Designing an antibody Fv against a fungal peptidylprolyl isomerase

Target, a peptidylprolyl isomerase from Agaricomycetes incertae sedis: MCFIGPTLTSSAFQGVTIEMITPGDGKNFPKKGDTVTIHYTGTLEDGTKFDSSVDRQKPFQTEIGVGKVIRGWDEGVPQLSLQQKAILTCTPDYAYGARGFPPIIPPNATLKFEVQLLSIN

Starting Fv: VH: DVQLQESGPSLVKPSQTLSLTCSVTGDSITNFGVSWIRKFPGNRLEYMGYVTGMESAGYNPSLKSRISITRDTSKNQYYLDLNSVTTEDTATYYCANYYLEYWGQGTLVTVSA VL: DIVLTQSPATLSVTPGNSVSLSCRASQSVGTELHWYQQKSHESPRLLIKAASTLESGIPSRFSGSGSGTDFTLSINSVETEDFGMYFCQQSKTAIATFGGGTKLEIK

Binder residues carry the label VH or VL, and unlabelled residues belong to the target. Numbering is sequential along each chain. Every structure and binding effect described here is predicted by computation, and none is measured at the bench.

The site has two main parts. One is an aromatic pocket formed by Y40 and F60 on strands and W73 in a helix, with the charged D51, R56 and K58 nearby. The other is a loop running from R99 through G100, F101, P102 and P103 to I104. In the starting design, CDR-H2 reaches both parts, while CDR-H3 and CDR-L3 meet the loop. Each variant is made from the best design so far, the incumbent, and compared with it.

Q: What does VH S56->R do in CDR-H2?

A: It is predicted to be very harmful, and the starting design stays. The serine hydrogen-bonds to D51, whereas the arginine variant has no reliably modelled complex. Arginine could in principle pair with that aspartate, but its length, or repulsion from the target's R56, may get in the way.

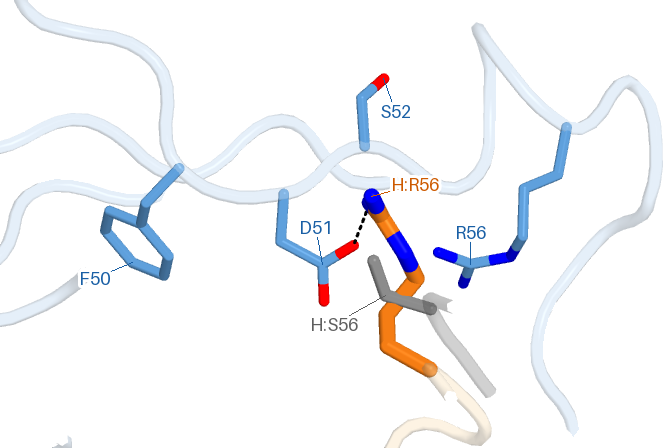
VH S56->R is shown with the old side chain in gray, the new one in orange, and target residues F50, D51, S52 and R56 in blue. Each close-up shows one of several predicted models, with close polar atoms joined by dashes; the text counts only contacts that most of the models share.

Q: How does VL T93->W, in CDR-L3, fare?

A: This replacement is predicted to impair binding severely and is dropped. Threonine only grazes P103, and tryptophan does no more despite its broad ring. The contacts do not explain the loss.

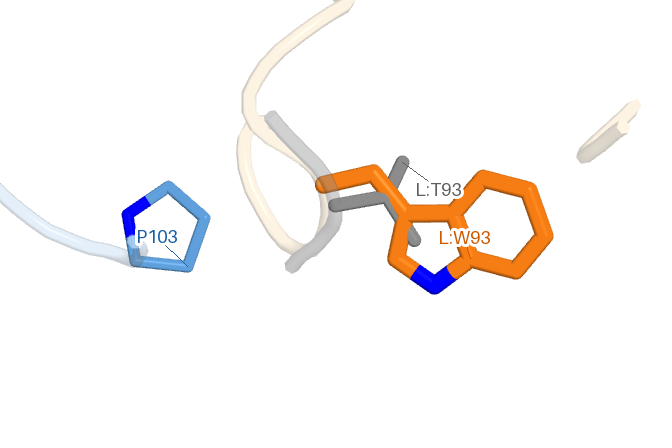
VL T93->W is shown beside target P103.

Q: What follows from VH M54->L in CDR-H2?

A: Predicted binding is greatly impaired, so methionine stays. Both residues rest against Y40, F60 and W73, and both make backbone hydrogen bonds to Y40 and R56. With the same partners on either side, the cause is uncertain. Possibly the flexible, unbranched methionine fits among the aromatic rings in a way that the forked leucine cannot.

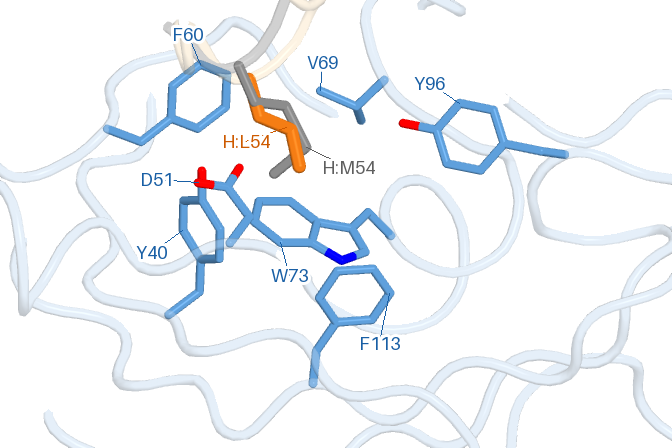
VH M54->L appears among target residues including Y40, F60, W73 and F113.

Q: And VH E55->K, next along the same loop?

A: The charge reversal is predicted to be very harmful and is not kept. Glutamate forms a salt bridge with K58 and lies against F60, while the lysine variant cannot be placed on the target with confidence. A likely reason is that an attraction gives way to repulsion near K58 and R56.

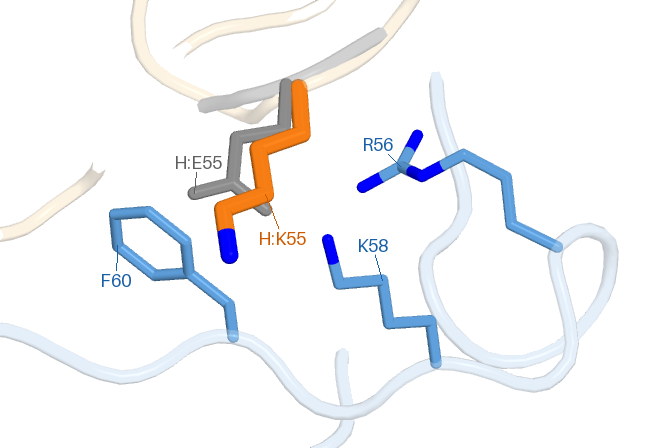
VH E55->K is laid onto the incumbent's pose, with target R56, K58 and F60.

Q: What happens with VL T93->Y in CDR-L3?

A: It is predicted to impair binding sharply, and the incumbent stands. Tyrosine, like threonine, makes only glancing contact with P103. The neighbouring VL A94 gains a contact with I104, which leaves the decline unexplained and shows that an added contact need not mean a better design.

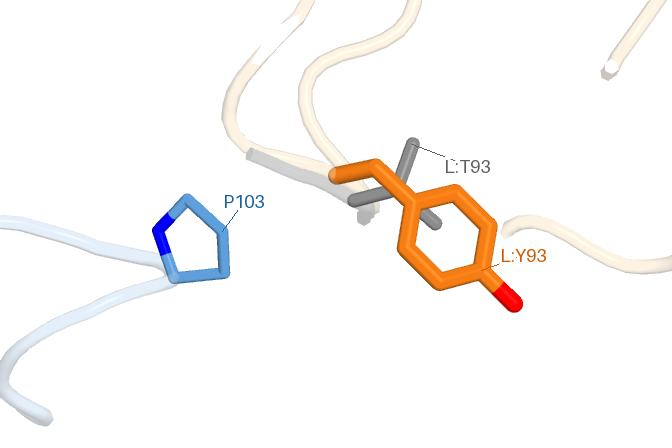
VL T93->Y is drawn next to target P103.

Q: What is the effect of VH Y98->P in CDR-H3?

A: Proline is predicted to be very harmful here, so tyrosine remains. Tyrosine leans on F101 and hydrogen-bonds to the backbone of P102. Proline still meets F101 but has no hydroxyl for that bond, and the salt bridge from VH E55 to K58 also disappears. Its constrained backbone may shift how the whole Fv sits.

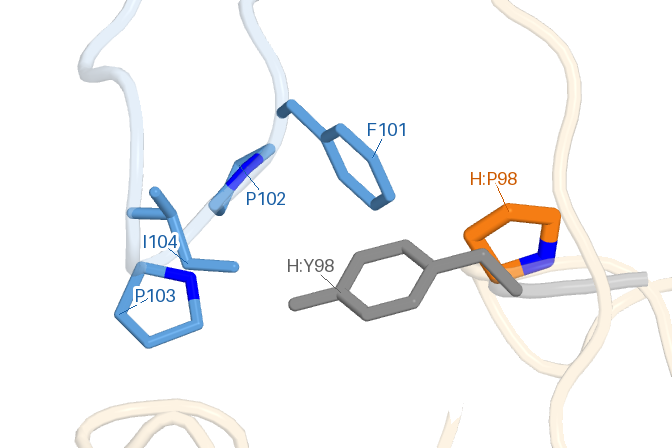
VH Y98->P is shown with target F101, P102, P103 and I104.

Q: How does the design respond to VH M54->G in CDR-H2?

A: Binding is predicted to be badly impaired, and the variant is set aside. Glycine removes the side chain that lies among Y40, F60 and W73, and no dependable bound arrangement emerges. Glycine can still make backbone hydrogen bonds in principle, so the result suggests that filling the pocket matters.

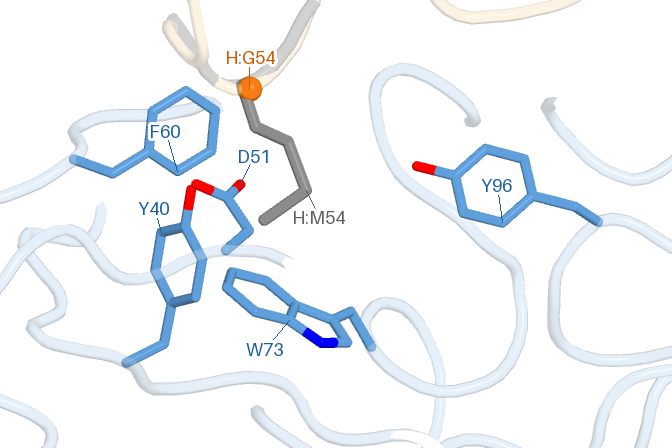
VH M54->G is overlaid on the incumbent's pose, with target Y40, D51, F60, W73 and Y96.

Q: What about VH F32->W in CDR-H1?

A: This variant is predicted to be very harmful and does not displace the incumbent. Phenylalanine just brushes F101, and with tryptophan the placement of the Fv becomes uncertain. There may be too little room for the larger ring system.

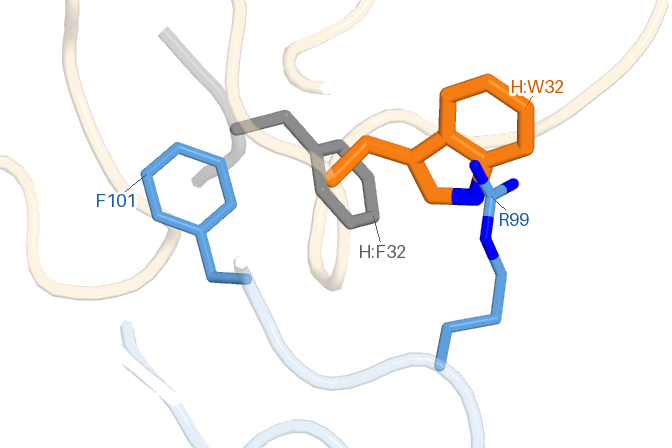
VH F32->W is drawn near target R99 and F101.

Q: What comes of VH Y98->G in CDR-H3?

A: It is predicted to impair binding greatly and is discarded. Glycine has neither the ring that meets F101 nor the hydroxyl that can reach the P102 backbone, and the complex is no longer modelled with confidence. Added flexibility in CDR-H3 may compound the loss.

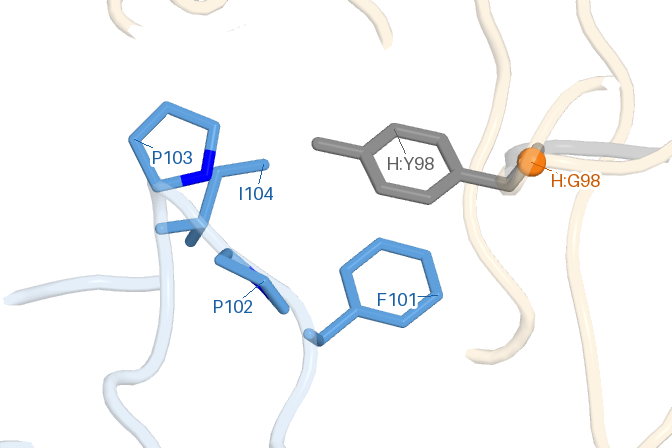
VH Y98->G is laid onto the incumbent's pose, beside target F101, P102, P103 and I104.

Q: How does VH F32->L, in CDR-H1, fare?

A: It is predicted to improve binding, and this variant becomes the incumbent. Where phenylalanine only skims F101, leucine settles against Y96 in a target helix. Given the tryptophan result, a reasonable inference is that a smaller hydrophobic side chain fits this space better than an aromatic ring.

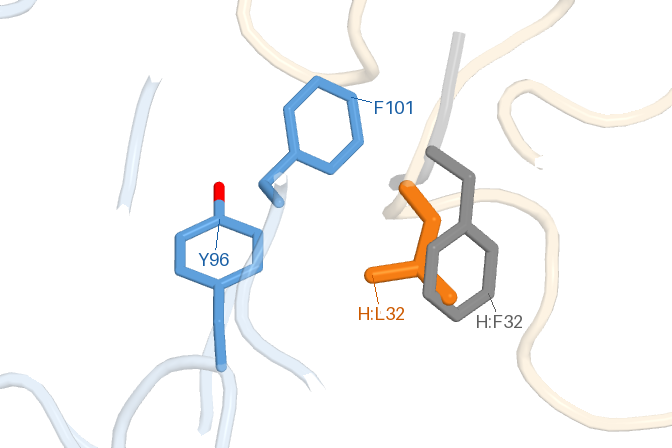
VH F32->L is shown with target Y96 and F101.

Q: What does VL A94->M do in CDR-L3?

A: The replacement is predicted to be very harmful, so alanine stays. In the incumbent, alanine sits against both P103 and I104, and methionine reaches those same residues and no others. A methyl group may already fill the available space, though the contacts alone do not establish this.

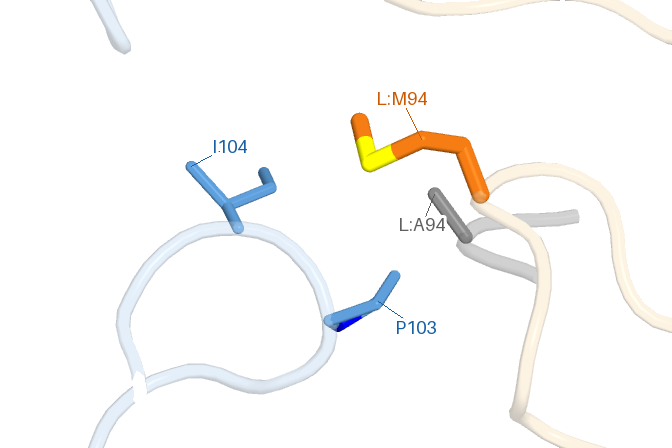
VL A94->M appears beside target P103 and I104.

Q: What happens with VH Y99->V in CDR-H3?

A: A large impairment of binding is predicted, and tyrosine is retained. It lies along R99 and F101 and hydrogen-bonds to the backbone of G100. The valine variant yields no trustworthy complex, plausibly because a short, branched side chain supplies neither the flat surface nor the hydroxyl.

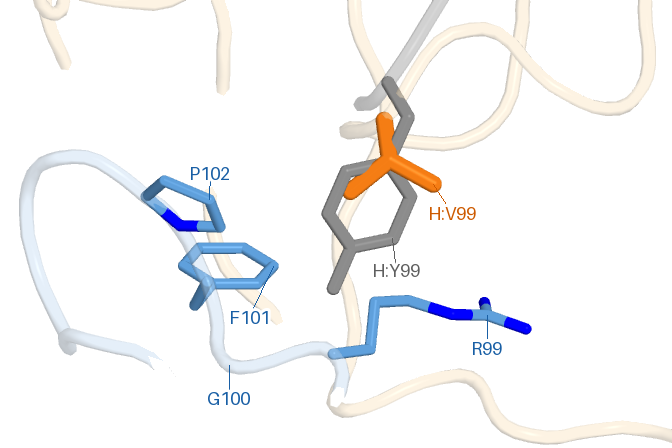
VH Y99->V is drawn with target R99, G100, F101 and P102.

Q: And VH S56->A in CDR-H2?

A: It is predicted to be harmless but brings no clear gain, so the incumbent keeps serine. The hydrogen bond to D51 goes, leaving alanine in faint contact with D51 and R56. That bond therefore seems dispensable, and the earlier trouble with arginine more probably reflects its size or charge.

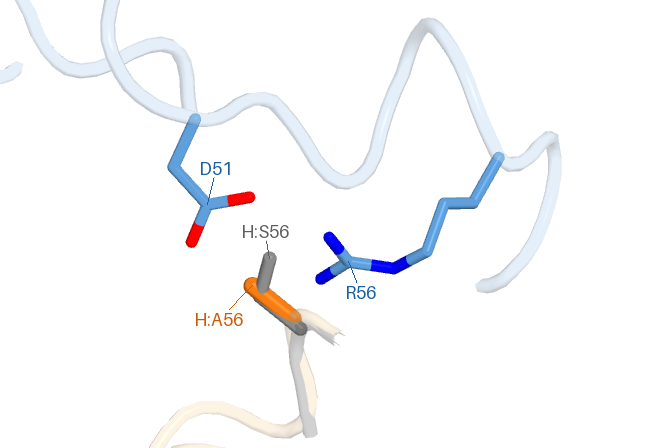
VH S56->A is shown near target D51 and R56.

Q: What follows from VH T52->I in CDR-H2?

A: Isoleucine is predicted to be helpful and joins VH L32 in a new incumbent. Threonine contacts F101, while isoleucine spans both F101 and I104. Exchanging a hydroxyl for more hydrocarbon plausibly suits this nonpolar face of the target loop.

The rest of CDR-H2 adjusts too. VH M54 gains contact with I70 but loses its backbone hydrogen bonds to Y40 and R56. VH E55 loses its salt bridge with K58 and bonds through its backbone to D51, and VH S56 gains a hydrogen bond to the F50 backbone. The predicted benefit may come from this rearrangement as well as from the new I104 contact.

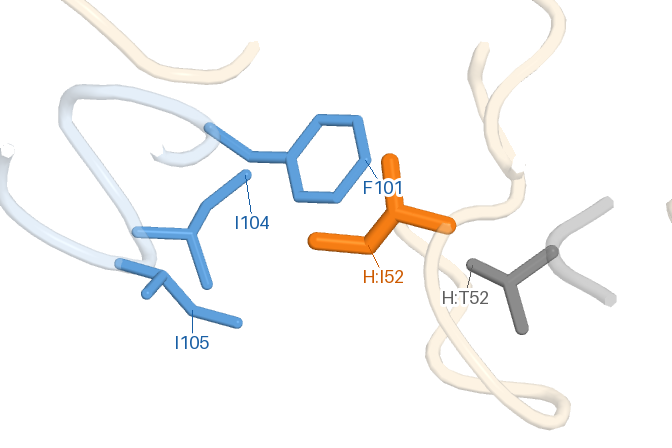
VH T52->I is shown with target F101, I104 and I105.

Q: What is the effect of VH E101->R in CDR-H3?

A: Predicted binding is about unchanged, and glutamate stays. Its salt bridge with R99 is lost, and arginine finds no lasting partner on the target. The pair may contribute little overall, as often happens when water competes for charged groups.

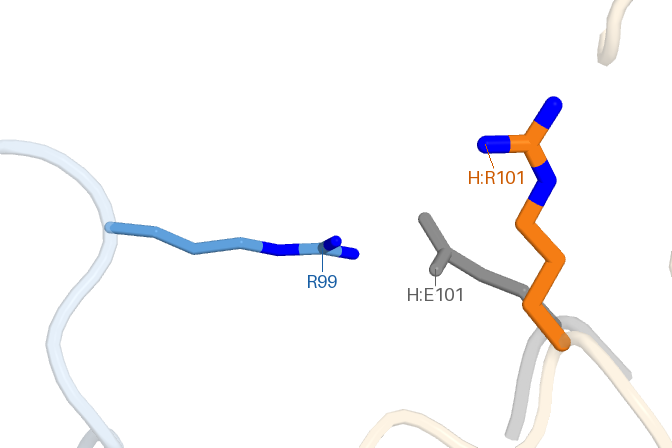
VH E101->R is drawn beside target R99.

Q: How does the design respond to VH Y98->M in CDR-H3?

A: Methionine is predicted to impair binding and is not adopted. The incumbent's tyrosine contacts F101 and I104 and bonds to the P102 backbone, whereas methionine contacts Y96 and F101 and lacks that bond. Elsewhere, VH L32 picks up I70, VH Y50 picks up F101, and VH G53 makes a backbone hydrogen bond to Y96, but VH I52 loses I104 and VH M54 loses I70. The new contacts apparently fail to make up for those given up, including the ones at P102 and I104.

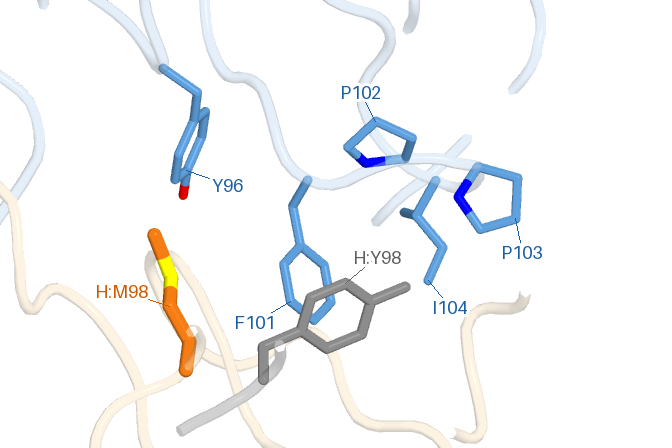
VH Y98->M appears with target Y96, F101, P102, P103 and I104.

Q: What about VL T93->K in CDR-L3?

A: Lysine is predicted to be harmless, with no clear advantage, so threonine remains. Both make only marginal contact with P103. Since this long, flexible residue is tolerated while tryptophan and tyrosine are not, the difficulty may lie in rigid aromatic bulk.

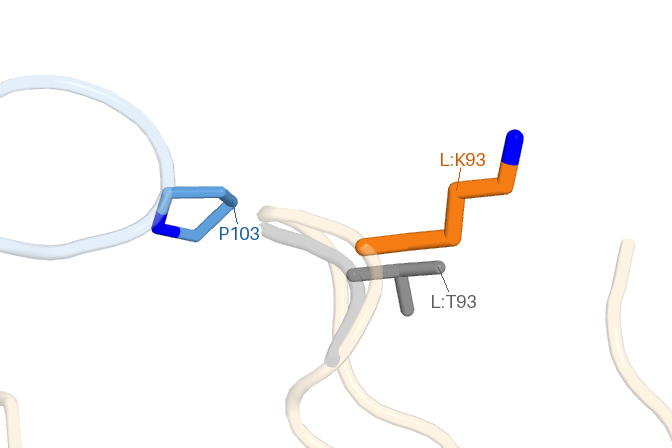
VL T93->K is shown next to target P103.

The best design overall carries VH F32->L and VH T52->I, which together are predicted to improve binding greatly over the start. Its interface is modelled with confidence.

Final Fv: VH: DVQLQESGPSLVKPSQTLSLTCSVTGDSITNLGVSWIRKFPGNRLEYMGYVIGMESAGYNPSLKSRISITRDTSKNQYYLDLNSVTTEDTATYYCANYYLEYWGQGTLVTVSA VL: DIVLTQSPATLSVTPGNSVSLSCRASQSVGTELHWYQQKSHESPRLLIKAASTLESGIPSRFSGSGSGTDFTLSINSVETEDFGMYFCQQSKTAIATFGGGTKLEIK

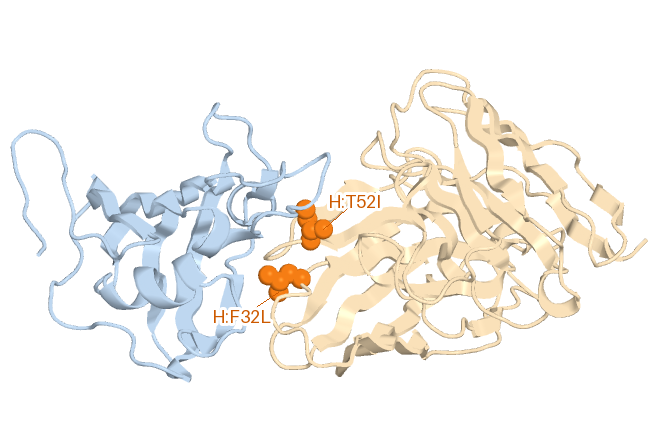
The whole final complex is shown with the target in pale blue, the binder in pale orange, and the replaced side chains VH L32 and VH I52 as orange spheres.

Q: What does this target want from a binder?

A: At the pocket, the predictions favor methionine at VH 54, which in the final model lies among Y40, F60, I70, W73 and F113. Beside it they favor glutamate over lysine at VH 55, which touches F60 and makes backbone hydrogen bonds to D51 and R56, and a small residue, serine or alanine, at VH 56. The framework residue VH T73 also meets F60, though its contribution is untested.

Along the target loop, they favor tyrosines at VH 98 and VH 99, whose rings meet F101 and whose hydroxyls can bond to the backbone at P102 and G100. Isoleucine is preferred to threonine at VH 52, against F101 and I104, and alanine to methionine at VL 94, against P103 and I104. VH Y50, never varied, also rests on I104. Leucine is the best residue tried at VH 32, although it is not among the main contacts of the final model.

The predictions argue against leucine or glycine at VH 54, positive residues at VH 55 or VH 56, the loss of either VH Y98 or VH Y99, tryptophan at VH 32, a long side chain at VL 94, and large aromatics at VL 93. The salt bridge from VH E101 to R99 appears optional. Overall, they favor well-fitted nonpolar side chains and tyrosines that reach the target's backbone, with little reward for bulk alone.